# A minibinder against a bacterial epoxide hydrolase domain protein

The target was a bacterial limonene-1,2-epoxide hydrolase domain-containing protein.

Target sequence: MTPLETVNAFIQALENRNVDAAVALVSDNCEYDNVPMGKVFGPEAISTMLKPMIEGCSEVAWPVHREAATGNYVFNERTDKFHMPFGWLEIPVTGVWEVIDGKITLWRDYFDMQTYLKQLPSA

Starting minibinder sequence: MKSEKLKKYLEKAKELKKEFESLPPEEQERLGPAVAVEGLALVLNGTDVEDLTEEDYKLIDKAKKDLPAAAEISIEIMENNIKRLES

Modelled complex:
């Protein structure tokens, strides 16, 4: 698989709410950098961070609006959508990815934390 | 059963809080947003919308303003919900 195909397979696994299939595509020391939220490393930490949101909601849709690849790097602009019990949560995200030997070694997401927080239910 | 599903989510939140509290203080400040997202996801995916009270929504608002406290606040919401479901 090309780097682009690898990243899109990872996203498809998350859209299928299958975190285990997704983290099978990351390297042992994969850096997952949720820029407003900090970094974790490796498939176990990434799985722990993803499961409450991805496997907890009823539907996941991460449409990719724009994408490009050069060498081992992939760039995408997407909307990460989660169907929560209160309704859809939708986060615009720009991702920077690195893929080496068919494994994701970097997943860095730029997004606005307030856009996420404002969509949560409130008093 | 609703209360048994929510107890599983509560156990995950307690593990999250324990791991977070074991970190040095500067790491706790840096990781507060991640803890908030994880804790709030457990609440919002573990609890039916009709079971959340006005007080629960006030606690969610409090967690949004104090992200490092979100794990403990998430536990409080879930414990209160379990008590109501089992009473």
């Amino acid at each position: 698989m090309t780097p682009l195909e690898t990243v899109n397979a990872f996203i498809q696994a998350l859209e299928n709410r299958n975190v285990d299939a997704a983290v099978a595509l990351v390297s042992d020391n994969c850096e997952y950098d949720n820029v407003p939220m900090g970094k974790v490393f490796g498939p176990e930490a990434i799985s722990t961070m993803l499961k409450p949101m991805i496997e907890g909601c009823s539907e996941v849709a991460w449409p990719v609006h724009r994408e490009a690849a050069t060498g081992n790097y992939v760039f995408n602009e997407r909307t990460d959508k989660f169907h929560m019990p209160f309704g859809w949560l939708e986060i615009p995200v720009t991702g920077v990815w690195e893929v080496i030997d068919g494994k994701i070694t970097l997943w860095r997401d730029y997004f606005d934390m307030q856009t996420y927080l404002k969509q949560l239910p409130s008093a | 059963m609703k209360s048994e599903k929510l107890k599983k989510y509560l156990e995950k939140a307690k593990e999250l809080k324990k791991e977070f509290e074991s970190l040095p203080p500067e790491e706790q400040e840096r990781l507060g947003p991640a803890v908030a997202v994880e804790g709030l996801a457990l609440v919002l995916n573990g609890t039916d919308v009709e079971d959340l009270t006005e007080e629960d929504y006030k606690l969610i608002d409090k967690a949004k303003k104090d992200l490092p406290a979100a794990a403990e606040i998430s536990i409080e919401i879930m414990e209160n919900n379990i008590k109501r479901l089992e009473s």

All structures and binding changes described here were predicted by computation, and none was observed in an experiment.

## The binder's loop and third helix

The first step combined two binder substitutions, Val49 to Asp and Lys64 to Leu. Val49, in a loop, had rested against target Pro85 and Phe86. Lys64, in helix 3, had lain along target Leu117 and Leu120 and hydrogen-bonded to the backbone of Leu120 and Pro121.

The pair ranked far lower, so the starting design remained the reference, meaning the best design so far. The variant could not be placed reliably on the target. A charge beside nonpolar rings and the loss of lysine's hydrogen bonds were both plausible costs, but this step could not separate them.

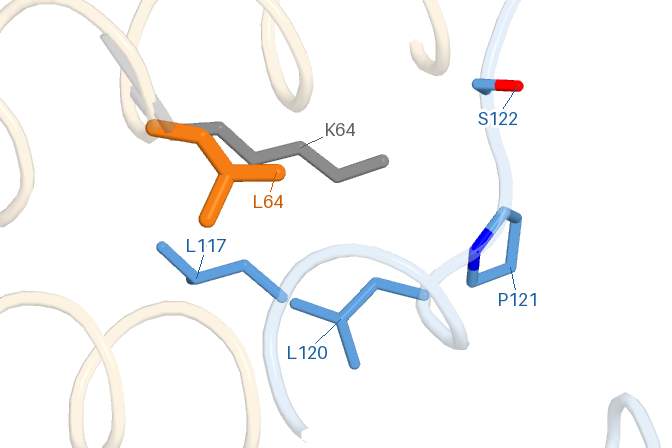
Binder Lys64 to Leu, overlaid on the earlier pose near target Leu117, Leu120, Pro121 and Ser122, with the old side chain gray, the new one orange and target residues blue. These views use one predicted model apiece and draw its polar contacts as dashes; the description keeps to bonds found in a majority of the models.

Binder Tyr57, in helix 3, was next changed to Leu. The tyrosine had touched Pro121, Ser122 and Ala123 in the target's C-terminal tail. The calculation favored the substitution, and it entered the reference. Leu57 kept the same partners, while binder Leu44 gained target Met84 and Leu120, and binder Val49 lost target Pro85. The smaller side chain may have let the tail settle more closely against the binder.

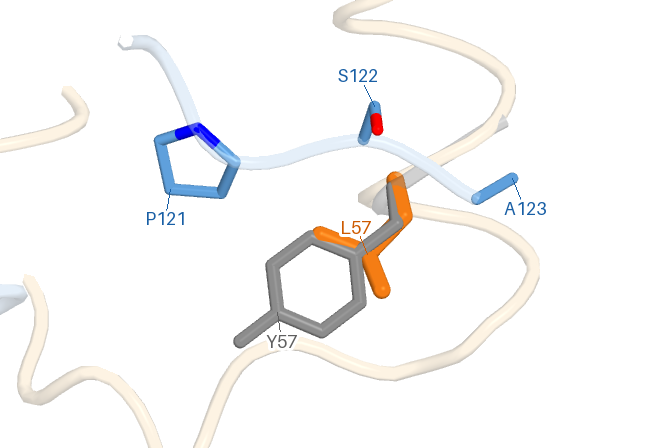
Binder Tyr57 to Leu, beside target Pro121, Ser122 and Ala123.

## The target helix from Met49 to Gly56

In binder helix 2, Glu38, which had leaned on target Met49, was changed to Asn. The ranking hardly moved, and the reference kept Glu38. Asn38 reached target Pro52 as well as Met49. Binder Ala34 and Val37 gained target Met49 and Met113, respectively, and binder Leu44 lost target Met84. A negative charge seemed unnecessary here.

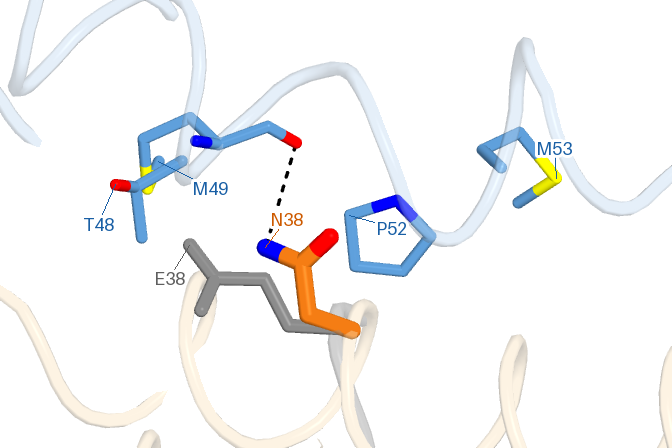
Binder Glu38 to Asn, with target Thr48, Met49, Pro52 and Met53.

Tyr9 to Asn altered a residue in binder helix 1 that had only grazed target Gly56. This was computed to be about neutral and was not kept. Asn9 made no lasting target contact, although binder Lys5 gained a hydrogen bond to the backbone of target Gly56. The ring had probably contributed little at this edge of the interface.

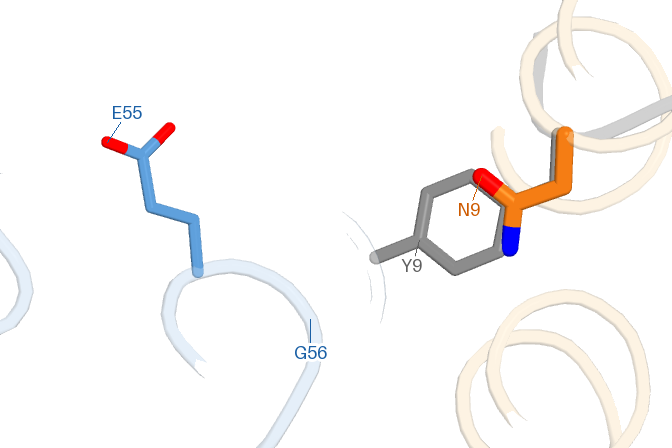
Binder Tyr9 to Asn, near target Glu55 and Gly56.

## The target's Phe86 loop and tail

The next step was Leu44 to Ile in binder helix 2. The leucine had sat among target Met84, Phe86, Leu120 and Pro121. The substitution was expected to reduce affinity sharply, and Leu44 stayed. Ile44 no longer reached Leu120, though it kept the other partners, and binder Asn45 lost target Cys57. The two side chains are equal in size and similarly nonpolar, so shape was the likely cause: isoleucine branches closer to the backbone and fills space differently.

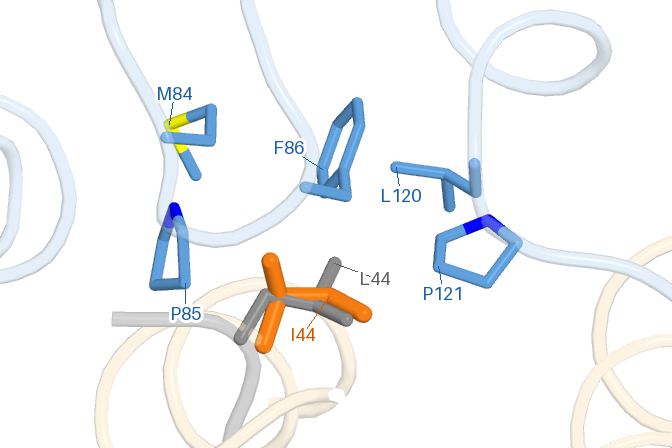
Binder Leu44 to Ile, among target Met84, Phe86, Leu120 and Pro121.

Asp61 to Val replaced a residue in binder helix 3 that had touched target Ser122 and hydrogen-bonded to the backbone of Ala123. The calculation strongly disfavored it, and it was dropped. Val61 still met Ser122, but the hydrogen bond vanished, as did the one from binder Lys64 to target Pro121. Valine has no polar side-chain group, which probably left the tail less securely held.

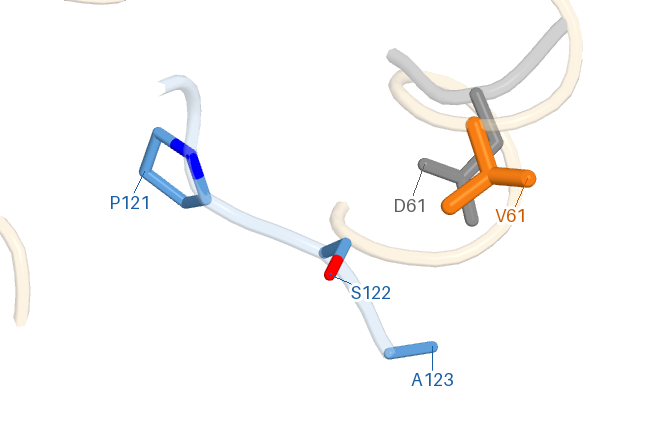
Binder Asp61 to Val, beside target Pro121, Ser122 and Ala123.

The same binder Asp61, with its hold on target Ser122 and Ala123, was then changed to Trp. This variant ranked far below the reference, which kept its aspartate. Trp61 merely brushed those residues, and binder Lys64 lost its packing against target Leu120 and its bond to Pro121. A new backbone hydrogen bond between binder Leu57 and target Ala123 evidently did not compensate. Since both a small and a large replacement were expected to hurt, the loss of aspartate's polar contact was a likelier explanation than size.

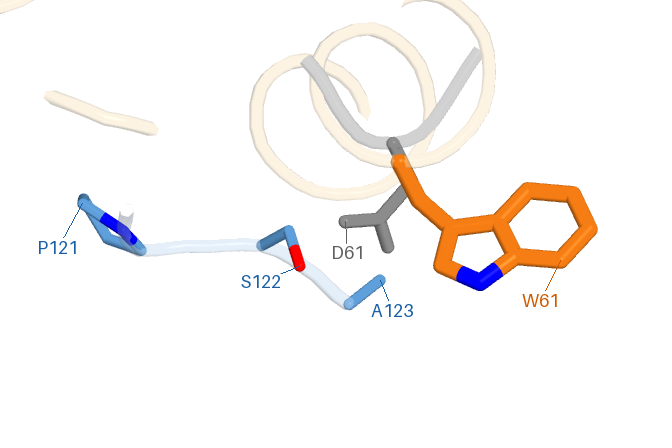
Binder Asp61 to Trp, beside target Pro121, Ser122 and Ala123.

Binder Leu57, lying against target Pro121, Ser122 and Ala123, was changed to Ile. The substitution was computed to be unfavorable and was set aside. Ile57 retained Ser122 and Ala123 but lost Pro121. Leucine apparently fitted best of the residues tried, reaching the proline without the bulk of tyrosine.

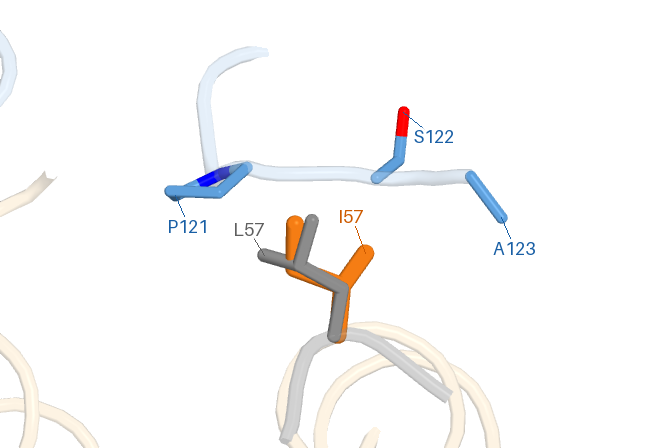
Binder Leu57 to Ile, with target Pro121, Ser122 and Ala123.

## Along the binder's second helix

One step paired Gly32 to Ile with Glu38 to Asn, both in binder helix 2. Gly32 had made no persistent target contact, and Glu38 had touched target Met49. Together they were expected to enhance affinity, and both joined the reference.

Ile32 also stayed off the target, while Asn38 touched target Met49 and Pro52 and hydrogen-bonded to the Met49 backbone. Binder Leu31 now met target Gly38 and Val40, and binder Ala34 formed a backbone-to-backbone hydrogen bond with target Met37. Asn38 alone had been neutral on the same reference, so the gain appeared to need Ile32, by itself or in concert with Asn38. Replacing a flexible glycine may have steadied this end of the helix.

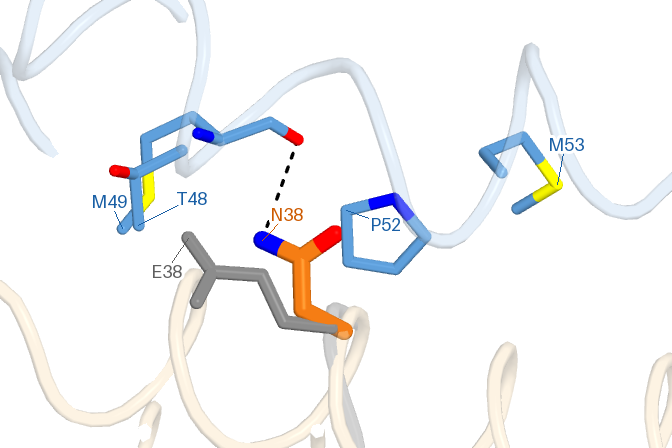
Binder Glu38 to Asn in the paired substitution, with target Thr48, Met49, Pro52 and Met53.

Leu31 to Gly removed the binder side chain that had rested on target Gly38 and Val40. The design ranked lower, so Leu31 was retained. Gly31 had no stable target contact. The backbone bond from binder Ala34 to target Met37 also disappeared, along with the contacts between binder Asn38 and target Met49. Lost nonpolar packing and a more flexible helix could both have contributed.

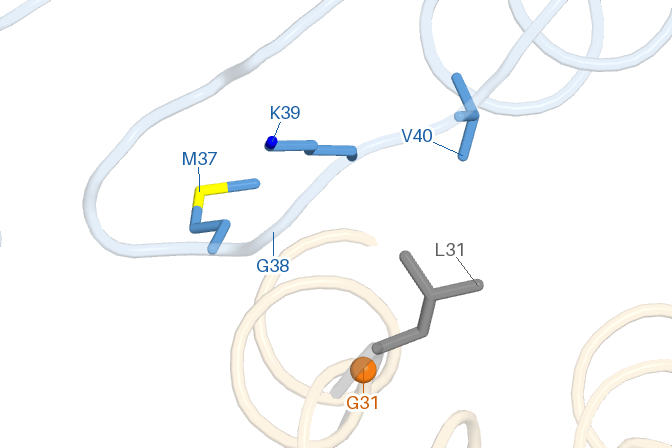
Binder Leu31 to Gly, near target Met37, Gly38, Lys39 and Val40.

Binder Asn38, which had touched target Met49 and Pro52 and bonded to the Met49 backbone, was changed to Arg. Predicted affinity was essentially unchanged, and the reference kept Asn38. Arg38 made the same contacts, suggesting that the position tolerated polar side chains of quite different length and charge. Elsewhere, binder Lys12 gained a salt bridge to target Glu55, possibly offsetting the lost hydrogen bonds from binder Ala34 to target Met37 and from binder Lys64 to target Pro121.

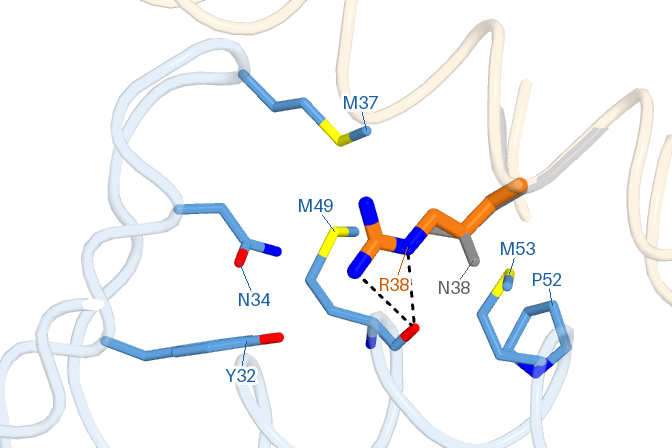
Binder Asn38 to Arg, with target Tyr32, Asn34, Met37, Met49, Pro52 and Met53.

Asn45 to Phe came next. This binder asparagine had hydrogen-bonded to the backbone of target Pro52 and sat against Gly56 and Cys57. The substitution was disfavored by the calculation and went no further. The ring spread over target Met53, Gly56, Cys57, Met84 and Pro85 but could not supply the hydrogen bond. Binder Asn38 also lost target Met49, and binder Ala41 lost target Pro52. Broader nonpolar contact apparently did not repay the missing bond and the disturbance to neighboring residues.

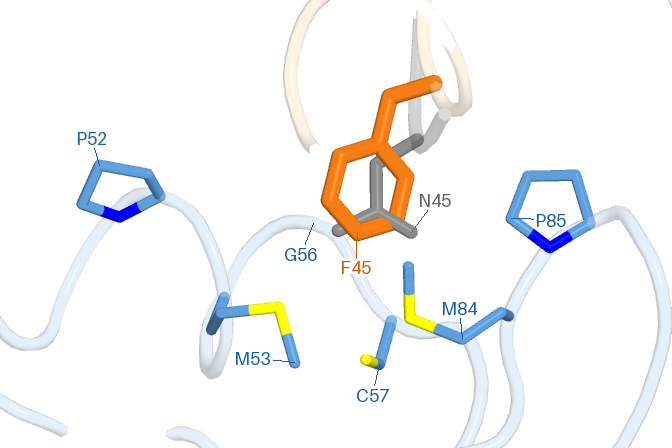
Binder Asn45 to Phe, among target Pro52, Met53, Gly56, Cys57, Met84 and Pro85.

Val35 to Asn changed a binder position with no sustained target contact. It ranked higher and became part of the reference. Asn35 did not engage the target either. Binder Ala34 gained target Met49, while binder Asn38 lost both its packing and its hydrogen bond there. These contacts did not explain the improvement, which may have arisen indirectly through the binder's own structure.

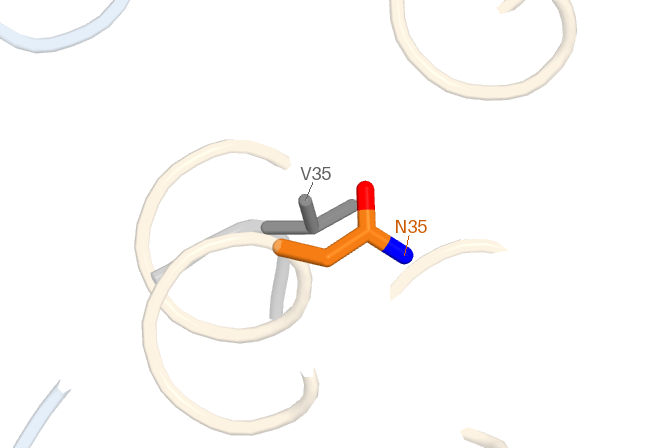
Binder Val35 to Asn, with no target residue near enough to be drawn.

## The rim around target Pro85 and the tail

In the binder loop, Thr47, which had only skimmed target Pro85, was changed to Tyr. This was computed to be highly unfavorable, and Thr47 stayed. Tyr47 made equally faint contact with Pro85, but binder Asn45 lost a hydrogen bond that it made in the reference to the backbone of target Met53. The large ring may have disturbed the loop and the adjoining helix end, although the contacts gave little explanation for so large an effect.

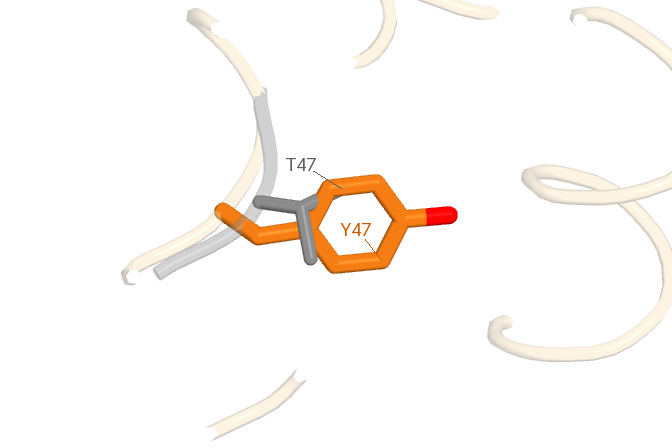
Binder Thr47 to Tyr, with no target residue within drawing range.

Lys58 to Gly removed a side chain in binder helix 3 that had lightly touched target Ala123. The variant ranked about level with the reference and was not adopted. Gly58 remained at the margin of Ala123, and no other contacts changed, so this lysine probably added little to the interface.

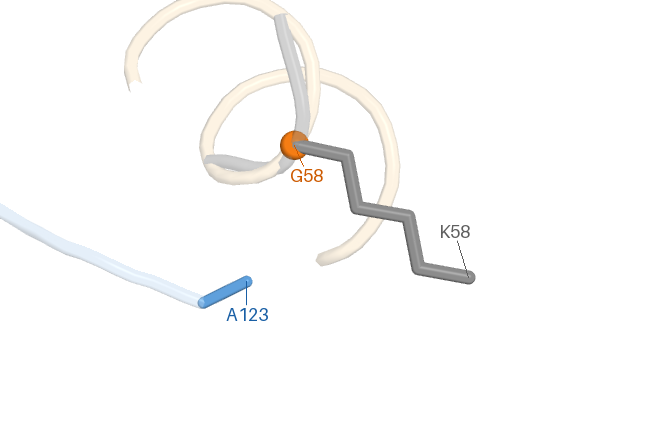
Binder Lys58 to Gly, near target Ala123.

Another step combined Leu52 to Arg with Lys58 to Arg. Binder Leu52, in the loop, had lain against target Pro121, while binder Lys58 had just reached target Ala123. The pair was expected to hurt binding, and neither substitution was kept. Arg52 only grazed target Phe86 and Pro121, and Arg58 stayed at the fringe of Ala123. Given the tolerance of position 58 for glycine, the loss of leucine's nonpolar contact was the likelier cause, but neither arginine was tested alone.

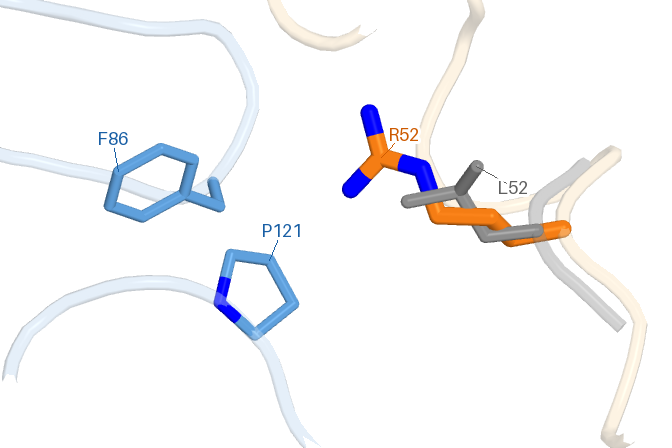
Binder Leu52 to Arg, beside target Phe86 and Pro121.

Lys64 to Ala shortened the binder side chain that had run along target Leu117 and Leu120 and bonded to the backbone of Leu120 and Pro121. The design ranked far lower, leaving the reference unchanged. Ala64 scarcely reached the two leucines and made neither hydrogen bond. Binder Leu44 also lost target Leu120, and binder Asp61 lost target Ser122. Lysine probably served twice over, with its hydrocarbon stem against the leucines and its amino group holding the backbone. The earlier result with Leu64 fitted that reading, though it had included a second substitution.

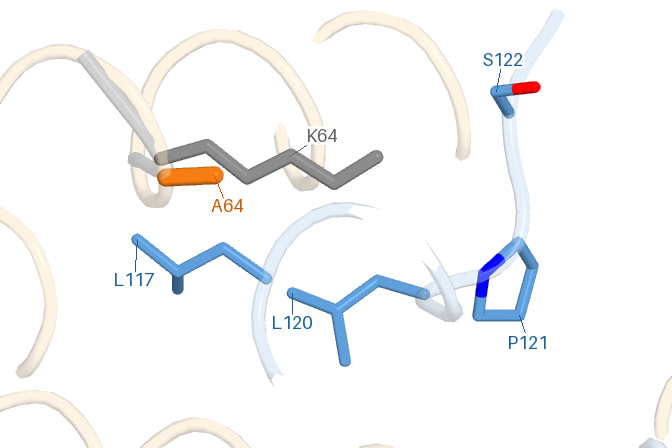
Binder Lys64 to Ala, with target Leu117, Leu120, Pro121 and Ser122.

## The interface as a whole

The best design carried Gly32 to Ile, Val35 to Asn, Glu38 to Asn and Tyr57 to Leu. It ranked far higher than the start, and its interface was predicted with confidence.

Final sequence: MKSEKLKKYLEKAKELKKEFESLPPEEQERLIPANAVNGLALVLNGTDVEDLTEEDLKLIDKAKKDLPAAAEISIEIMENNIKRLES

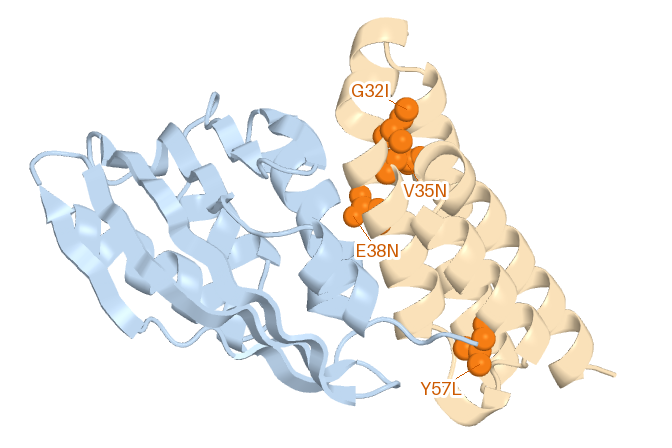
The whole final complex, with the target pale blue, the binder pale orange and the side chains that differ from the start as orange spheres.

The predictions favored a binder that held the target's tail through both shape and hydrogen bonds. Binder positions 44 and 57 preferred leucine, even over isoleucine, and nonpolar Val49 and Leu52 lay against target Phe86 and Pro121, respectively. Binder Asp61 and Lys64 supplied polar groups for the tail's backbone, and every variant that replaced either ranked far lower.

Along binder helix 2, the calculation favored nonpolar Leu31 against the target strand and a small hydrogen-bonding residue, Asn45, against the target helix. Binder Pro33, Ala34, Val37, Ala41 and Leu42 covered a methionine-rich target surface, but were never varied. Position 38 accepted several polar side chains. Ile32, introduced with Asn38, and Asn35 were favored without steady target contacts of their own.

The predictions argued against glycine at binder position 31, isoleucine at 44 or 57, and aromatic rings at 45, 47 or 61. Charged residues at 49 and 52 were suspect too, though tested only in pairs. Above all, they favored keeping the side chains at 45, 61 and 64 that bonded to the target's backbone, even when a replacement offered more nonpolar surface.